# Tuning a minibinder against a DNA repair methyltransferase

The surface covered by this binder was mostly helical, with loops at its edges that included the very start of the target chain. It offered a mix of hydrophobic, polar and charged side chains. The target was 6-O-methylguanine-DNA methyltransferase from Debaryomycetaceae, possibly a single domain of the full protein, and the binder was a helical miniprotein of 63 residues.

Target sequence: MRLTDESKAFHFGVYSIVFQIPYGKVTSYGHIAYLLNKPQNSRQVGSSLKHCSFIISQLNENLDPSNSDWLNVNELPWWRVVSSSGKISPREANGQYIQRDKLLQENVAVSEGHMVDMDEYGWFPEDINY

Starting binder: LSEEDLEYFLIFFDNHPEIINAAFERFPVEDEDDLYRAAARFARENGDITLEAFFEFLKEYFA

Folding the sequences together gives this model.
Amino acid sequence: MRLTDESKAFHFGVYSIVFQIPYGKVTSYGHIAYLLNKPQNSRQVGSSLKHCSFIISQLNENLDPSNSDWLNVNELPWWRVVSSSGKISPREANGQYIQRDKLLQENVAVSEGHMVDMDEYGWFPEDINY
Amino acid sequence: LSEEDLEYFLIFFDNHPEIINAAFERFPVEDEDDLYRAAARFARENGDITLEAFFEFLKEYFA
């Protein structure tokens, strides 16, 4: 069984938006869903990022790296996506610390409570090409 | 999740986000992977994907 064309388009849109998040900035799962015109699908955005290695392997099927649609999962800045409050996701205990370390490398401050100041570091464009 | 299970789960989740979201509200789990695993099994074993059928499956699965 294979992902549908509609499902693939959704996931491609998620990753395209994530690749456009500027260095040293973050956005939210909900804002990505909003940009995709699917504002009730923030959980699906989270799932898309959690399972990105598998999904990207399916999106890349029959493509070579020179194709403009080819996605390099190793360069996907998944750590730049947090909750709307700025909270780093607790879904993976170790993933929470990995995300914190990556954000700190970009000079994005992360509090001891695993919070990012969304007023300072938030990236919330009204629309985007994806 | 195995790659096969993940494929079934994603097709279900992507096509029926309202069903999955409702399931998380009614069957609170400590690990979301438990509900994802149940959804994958449901999707593999069932041709008719409805909220009612999935909730009946979950009542038995988590019993």
């Amino acid at each position: 069984m294979r992902l549908t064309d509609e499902s693939k388009a959704f996931h491609f849109g998620v990753y395209s938006i994530v690749f456009q998040i500027p260095y040293g900035k973050v956005t939210s799962y909900g804002h990505i869903a909003y940009l995709l015109n699917k504002p009730q699908n923030s959980r699906q955005v989270g799932s898309s990022l959690k399972h990105c290695s598998f999904i990207i392997s399916q999106l890349n099927e029959n493509l070579d790296p020179s194709n403009s649609d080819w996605l390099n999962v190793n360069e996907l800045p998944w750590w730049r996506v947090v909750s709307s409050s700025g909270k780093i996701s607790p879904r993976e205990a170790n993933g929470q610390y990995i995300q914190r370390d990556k954000l700190l490398q970009e000079n994005v401050a992360v509090s001891e409570g695993h919070m990012v100041d969304m007023d300072e570091y938030g990236w919330f464009p009204e629309d985007i090409n994806y | 999740l195995s790659e096969e299970d993940l494929e079934y789960f994603l097709i279900f989740f992507d096509n029926h986000p309202e069903i999955i979201n409702a399931a998380f509200e009614r069957f609170p789990v400590e690990d979301e992977d438990d509900l994802y695993r149940a959804a994958a099994r449901f999707a593999r074993e069932n041709g008719d994907i409805t909220l009612e059928a999935f909730f009946e499956f979950l009542k038995e699965y988590f019993a």

At the outset, the binder's first helix ran past target M1, L3, F54 and I55 and on toward S7, H11, Q44 and S47. Its second helix touched target R43, and its third formed salt bridges with R43 and K50.

Every structure here, and every gain, loss or tie, was estimated by computation and not measured. A script chose the mutations, making each on the baseline, meaning the best design up to that point.

## 1. E3Q

Binder E3, early in the first helix, rested against target F54. Changing it to glutamine gave a design that underperformed the baseline in silico, with no reliable binding pose. The two side chains are nearly the same size, so the lost charge may have mattered, although a contact with phenylalanine does not explain why.

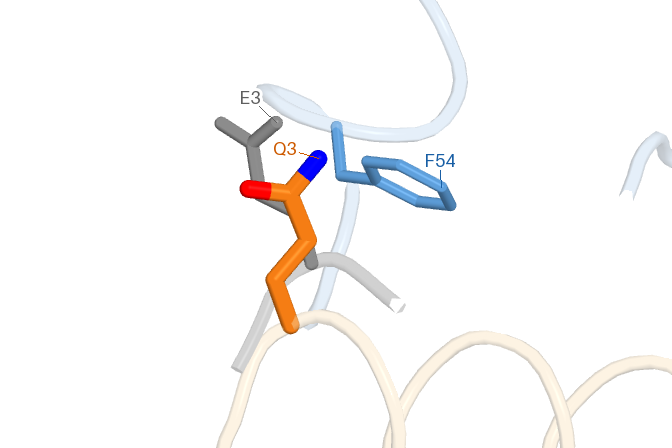
E3Q near target F54, with the old side chain in gray, the new one in orange and target residues in blue. Here and below, any dashes link polar atoms that lie close in one sampled model; some don't hold up in repeat predictions, and the text doesn't count them.

## 2. L1M

L1M altered the binder's opening loop residue, which had no consistent contact with the target. In silico, the result was level with the baseline. The methionine only grazed target H51, probably too little for an exchange of hydrophobic side chains to register.

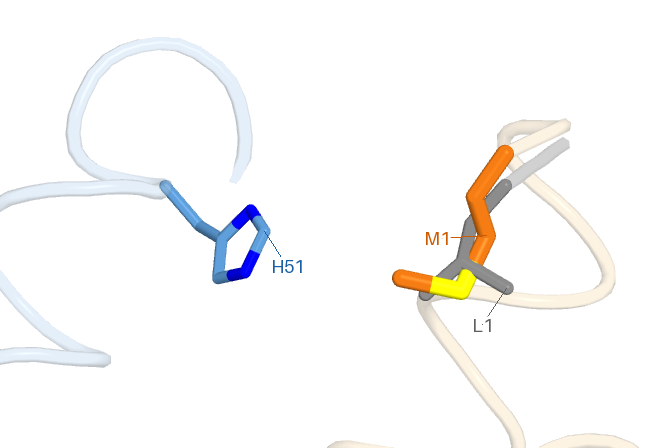
L1M beside target H51.

## 3. I11L

In the first helix, binder I11 leaned on target M1 and R2. The I11L design performed much like the baseline. Leucine kept the contact with M1 but not R2, suggesting that the exact branching of this side chain mattered little.

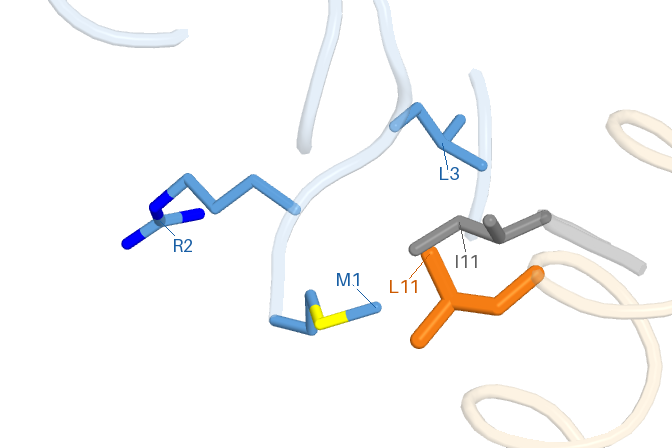
L11 in place of I11, with target M1, R2 and L3.

## 4. F13L

Further along that helix, binder F13 lay across target R43, Q44 and S47. With leucine there, the design underperformed in silico and could not be placed on the target with confidence. Leucine presumably gave up the ring's broad contact while offering these polar neighbors no hydrogen bonds in return.

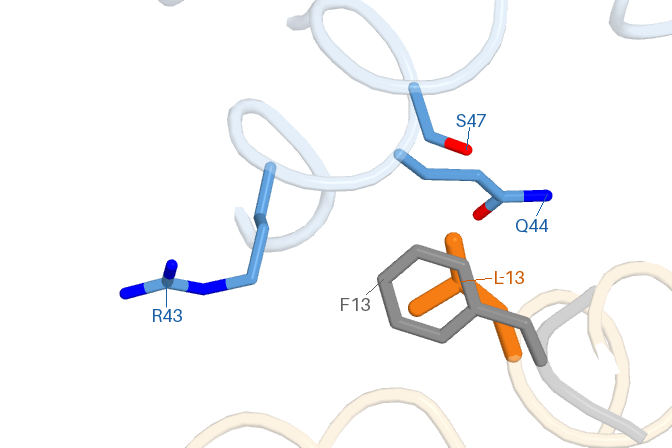
F13L and target R43, Q44 and S47.

## 5. F13E

F13E replaced the same ring, still lying against target R43, Q44 and S47, with an acid. This design outperformed the baseline in silico by a wide margin and became the new baseline.

E13 hydrogen-bonded to target Q44 and S47 and also packed against Q44. Elsewhere, binder N21 gained a hydrogen bond to Q44, and binder Y36 settled against target K50. A carboxylate likely suited this patch because it could accept hydrogen bonds from the amide and hydroxyl groups while complementing the positive charge nearby.

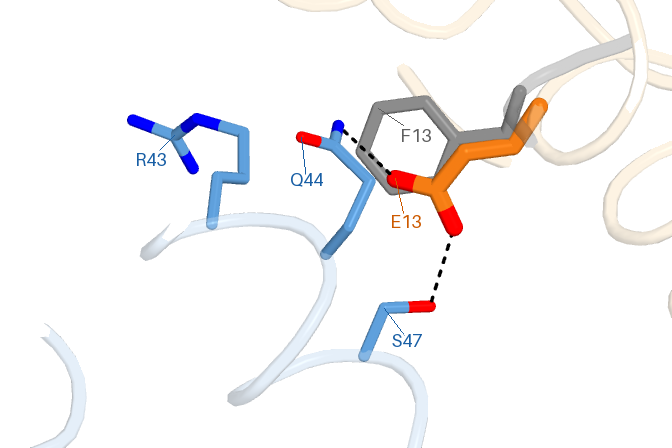
F13E facing target R43, Q44 and S47.

## 6. E7R

E7R reversed the charge of a first-helix residue that touched target F54. The mutation was neutral in silico and was not kept. Arginine touched F54 too, so this contact probably relied on the carbon stretch that both side chains share.

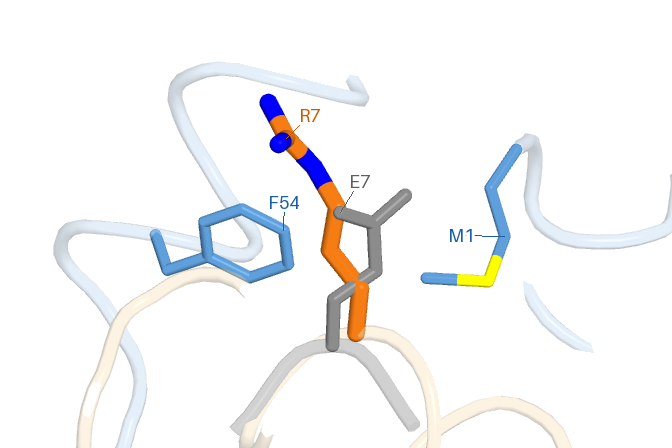
E7R with target M1 and F54.

## 7. D14Y

Binder D14, in the first helix, sat against target S7 and hydrogen-bonded to target H11. Tyrosine at this position underperformed the baseline in silico.

The ring lay on target E6, S7 and F10, without the bond to H11. Binder L10 and I11 gained contacts near the target's N-terminus, but binder P17 and N21 let go of Q44, and Y36 left K50. The bulky ring may have shifted the binder at the expense of those more distant contacts.

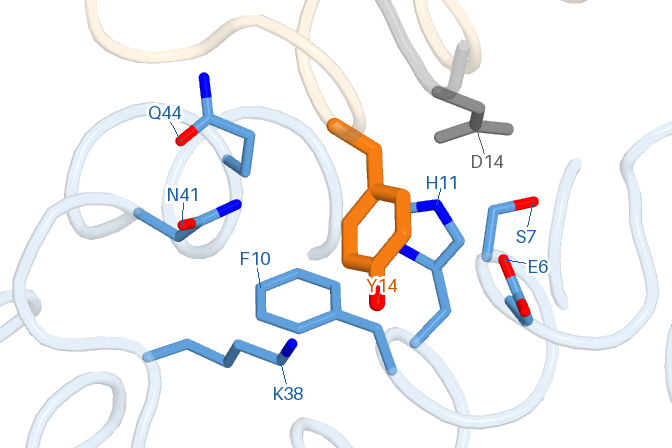
D14Y among target residues including E6, S7, F10 and H11.

## 8. D14N

D14N exchanged the acid next to target S7 and H11 for an amide of similar shape. The design underperformed in silico. Asparagine retained both the S7 contact and the hydrogen bond to H11, so the contacts do not account for the drop. Aspartate's charge may have helped on a surface rich in basic residues.

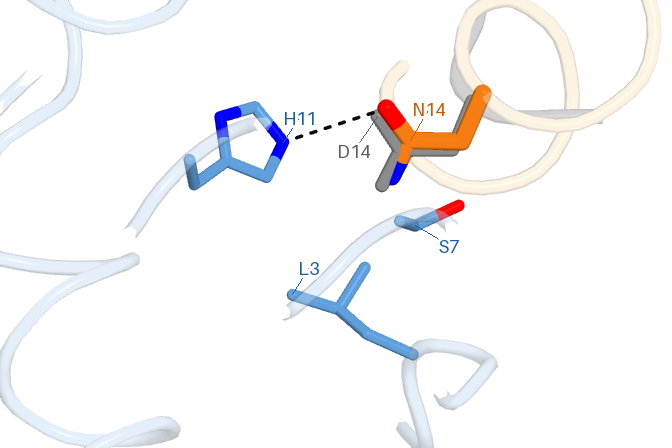
D14N near target L3, S7 and H11.

## 9. F24G

Binder F24, in the second helix, packed against target R43, and F24G removed its side chain entirely. In silico, this design underperformed severely, and no dependable pose emerged. An aromatic face is a good partner for arginine, and glycine also tends to destabilize helices, so both the interface and the fold may have suffered.

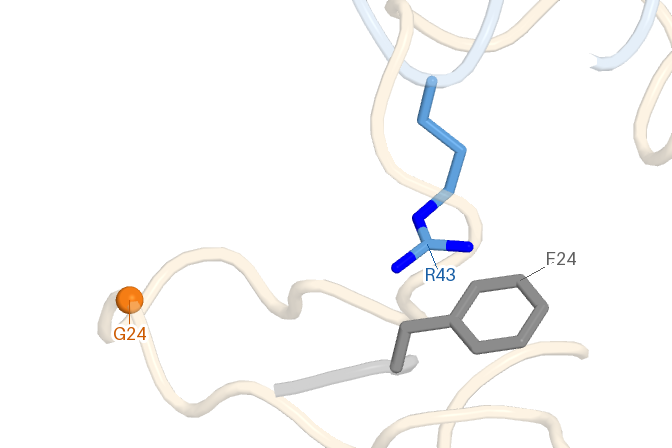
F24G laid onto the earlier design's pose, with target R43.

## 10. P17A

P17A changed a proline in the binder's second helix that touched target Q44. The design tied with the baseline in silico. Alanine still reached Q44, while binder F9 picked up target H51 and binder N21 lost a hydrogen bond to the backbone of target Q40. Either small side chain seemed adequate here.

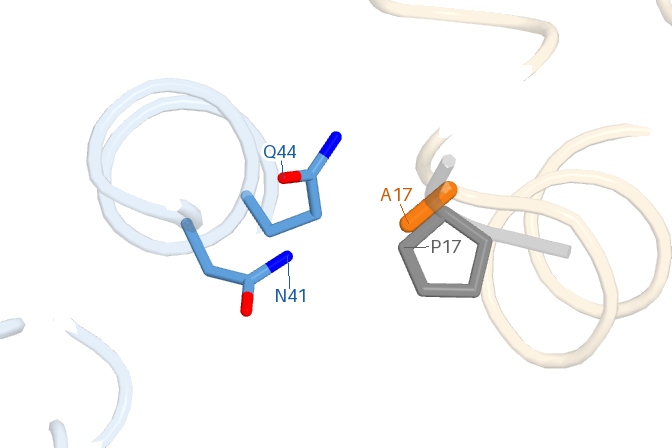
P17A next to target N41 and Q44.

## 11. D14F

Next, phenylalanine replaced binder D14, the partner of target S7 and H11. It underperformed the baseline in silico.

Like tyrosine, it covered target E6, S7 and F10 and gave up the H11 bond. Contacts formed with target L3 and N41, but binder P17 and N21 again parted from Q44, and Y36 from K50. The resemblance pointed to the ring itself, more than tyrosine's hydroxyl, as the likely difficulty in this baseline.

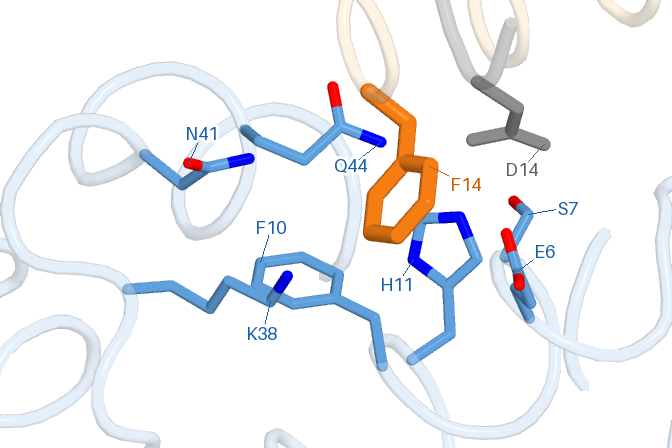
D14F among target residues including E6, S7, F10 and H11.

## 12. F24Y

F24Y added a hydroxyl to the binder ring resting on target R43. The resulting design underperformed in silico. Tyrosine still met R43, and binder I11 gained a contact with target L3, so the contacts offered no clear explanation. The hydroxyl may simply have been awkward to accommodate.

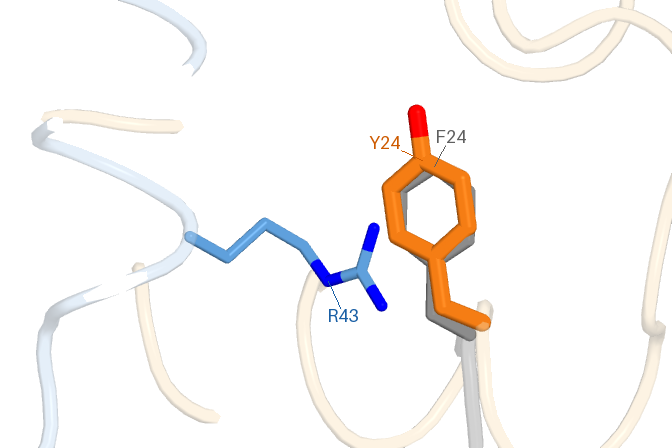
F24Y against target R43.

## 13. N21H

From the second helix, binder N21 hydrogen-bonded to target Q44 and to the backbone of Q40. When it became histidine, the design underperformed in silico.

H21 found no lasting partner, and binder E13 lost its bond to Q44 while P17 lost its contact there. A new bond from binder D14 to Q44 and a contact between binder I11 and target L3 apparently did not compensate. Asparagine's compact amide probably fitted this network in a way the ring could not.

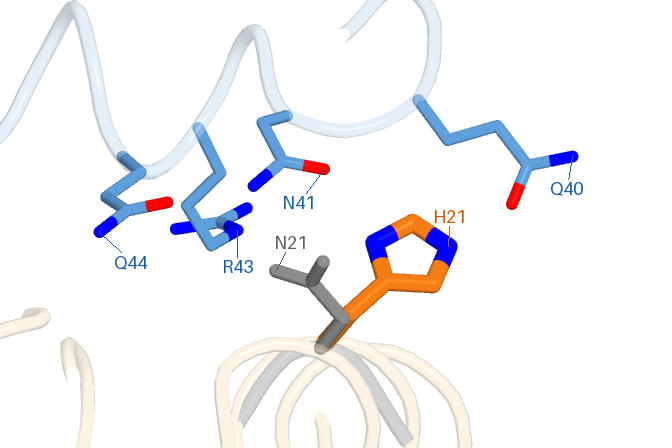
N21H with target Q40, N41, R43 and Q44.

## 14. I11Y

In the current baseline, binder I11 only brushed target M1, R2 and L3. I11Y outperformed that baseline in silico and was carried forward alongside F13E.

The tyrosine packed against target M1, plausibly because a large ring could reach methionine more fully than isoleucine or leucine. Binder F9 also met target H51, and the backbone of binder E30 bonded to target R91, while the bond from N21 to Q40 disappeared. The gain may therefore not have been purely local.

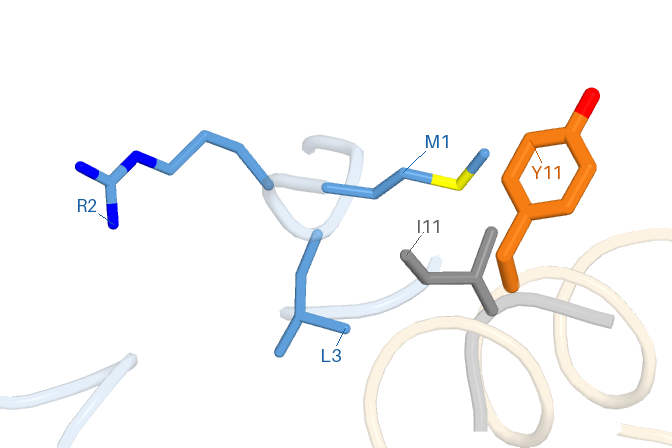
I11Y beside target M1, R2 and L3.

## 15. E7R

E7R came up again, with binder E7 now bonding to the backbone of target M1 as well as touching F54. It made no appreciable difference in silico, and glutamate stayed. Arginine preserved both interactions and added a hydrogen bond to target Q58. That bond perhaps gained little over the ones an exposed side chain already makes with water.

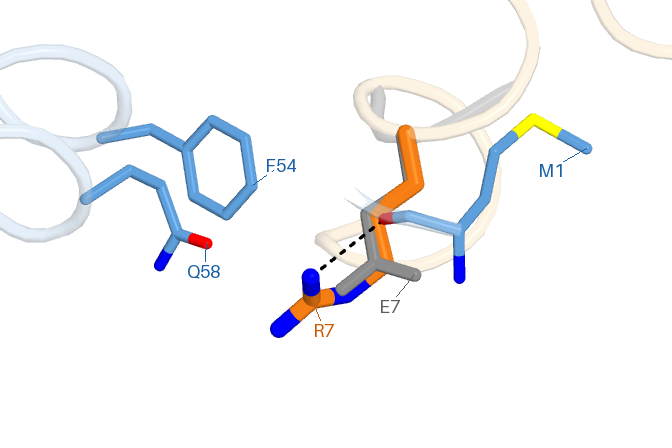
E7R with target M1, F54 and Q58.

## 16. L35F

Binder L35 belonged to the third helix and had no regular contact with the target. Enlarging it to phenylalanine produced a design that underperformed in silico. F35 did not engage the target either, and binder N21 regained its bond to Q40, so the interface did not explain the result. The ring may have crowded the binder's own packing.

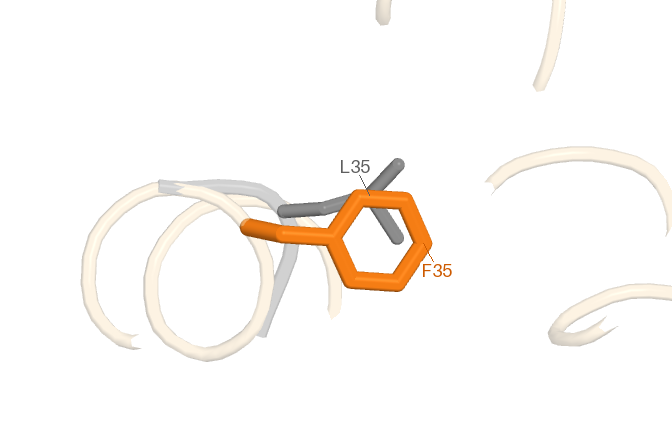
L35F, with no target residue close enough to be drawn.

## 17. E13R

E13R put a positive charge where binder E13 had hydrogen-bonded to target Q44 and S47. The design underperformed the baseline dramatically in silico, leaving no trustworthy pose. Arginine is longer, donates hydrogen bonds where glutamate accepts them, and would likely be repelled by target R43. Together with the leucine and phenylalanine results, this suggested a specific preference for an acidic acceptor.

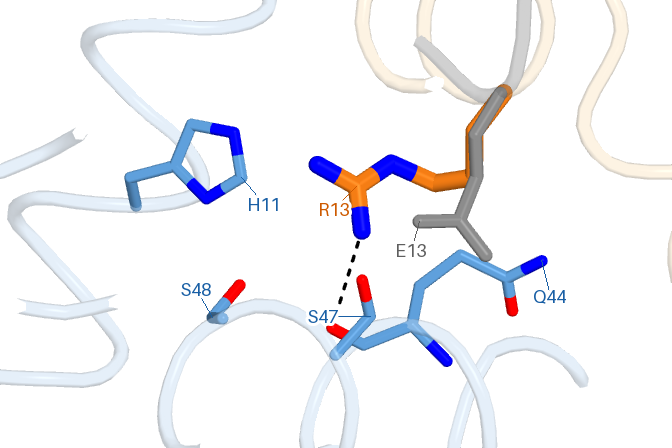
E13R near target H11, Q44, S47 and S48.

## 18. Y36E

Binder Y36, in the third helix, lay against target K50 and H51. Glutamate in its place outperformed the baseline in silico, and Y36E joined F13E and I11Y.

E36 formed a salt bridge with K50 and a hydrogen bond with H51. Binder E32 also bridged to K50, and N21 recovered its bond to Q40, while the contacts from binder F9 to H51 and E30 to R91 vanished. As at position 13, an acid appeared to serve polar and basic neighbors better than a ring did.

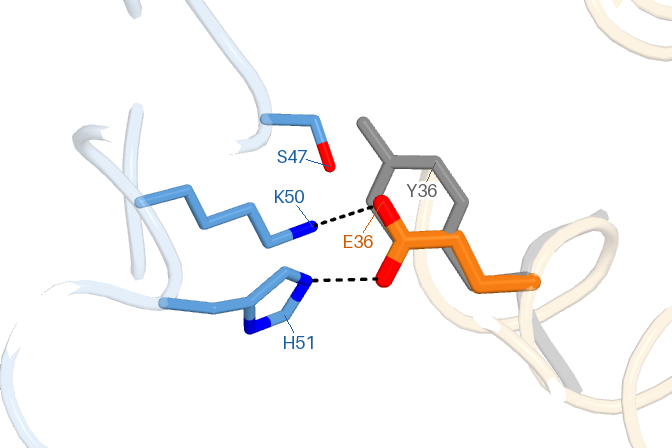
Y36E with target S47, K50 and H51.

## 19. D14Y

D14Y was now made on the updated baseline, where binder D14 hydrogen-bonded to both S7 and H11 of the target. The two designs came out roughly even in silico, so aspartate remained.

Tyrosine again lay on target E6, S7 and F10. Binder L10 gained target L3 and binder N21 lost its bond to Q40, but this time the contacts with Q44 and K50 survived. The mutations adopted since design 7 may have held the binder in place well enough to tolerate the ring.

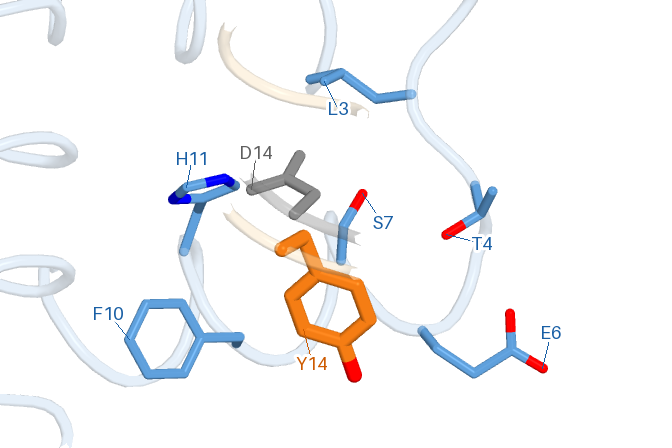
D14Y among target residues including E6, S7, F10 and H11.

## The final design

The best design overall was design 18, carrying I11Y, F13E and Y36E. It far outperformed the starting binder in silico, and its interface was predicted with confidence.

Final binder: LSEEDLEYFLYFEDNHPEIINAAFERFPVEDEDDLERAAARFARENGDITLEAFFEFLKEYFA

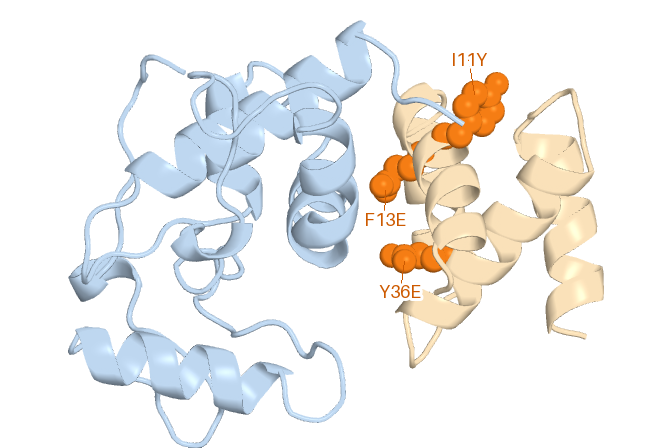
The final complex, with the target in pale blue, the binder in pale orange and the side chains that differ from the start as orange spheres.

## What this target wanted

The predictions favored acids along the target's polar, basic stretch. Glutamate at binder position 13, bonding to Q44 and S47, gave the largest gain. Glutamate at 36 engaged target K50 and H51, while binder E32 and D33, never varied, supplied further salt bridges to R43 and K50. Binder N21 tied into target Q40 and Q44, and aspartate at 14, facing target S7 and H11, was never bettered.

Rings were favored in particular places: phenylalanine at binder position 24 against target R43, and tyrosine at 11 against target M1. Binder L6 and L10, also untested, covered the area around target F54. Positions 1, 7 and 17 tolerated the replacements tried without improving.

The predictions argued most strongly against arginine at binder position 13 and glycine at 24. They also disfavored leucine at 13, amides in place of the acids at 3 and 14, histidine at 21, tyrosine at 24 and phenylalanine at 35. A ring at 14 was at best neutral, and its computed cost depended on the rest of the binder.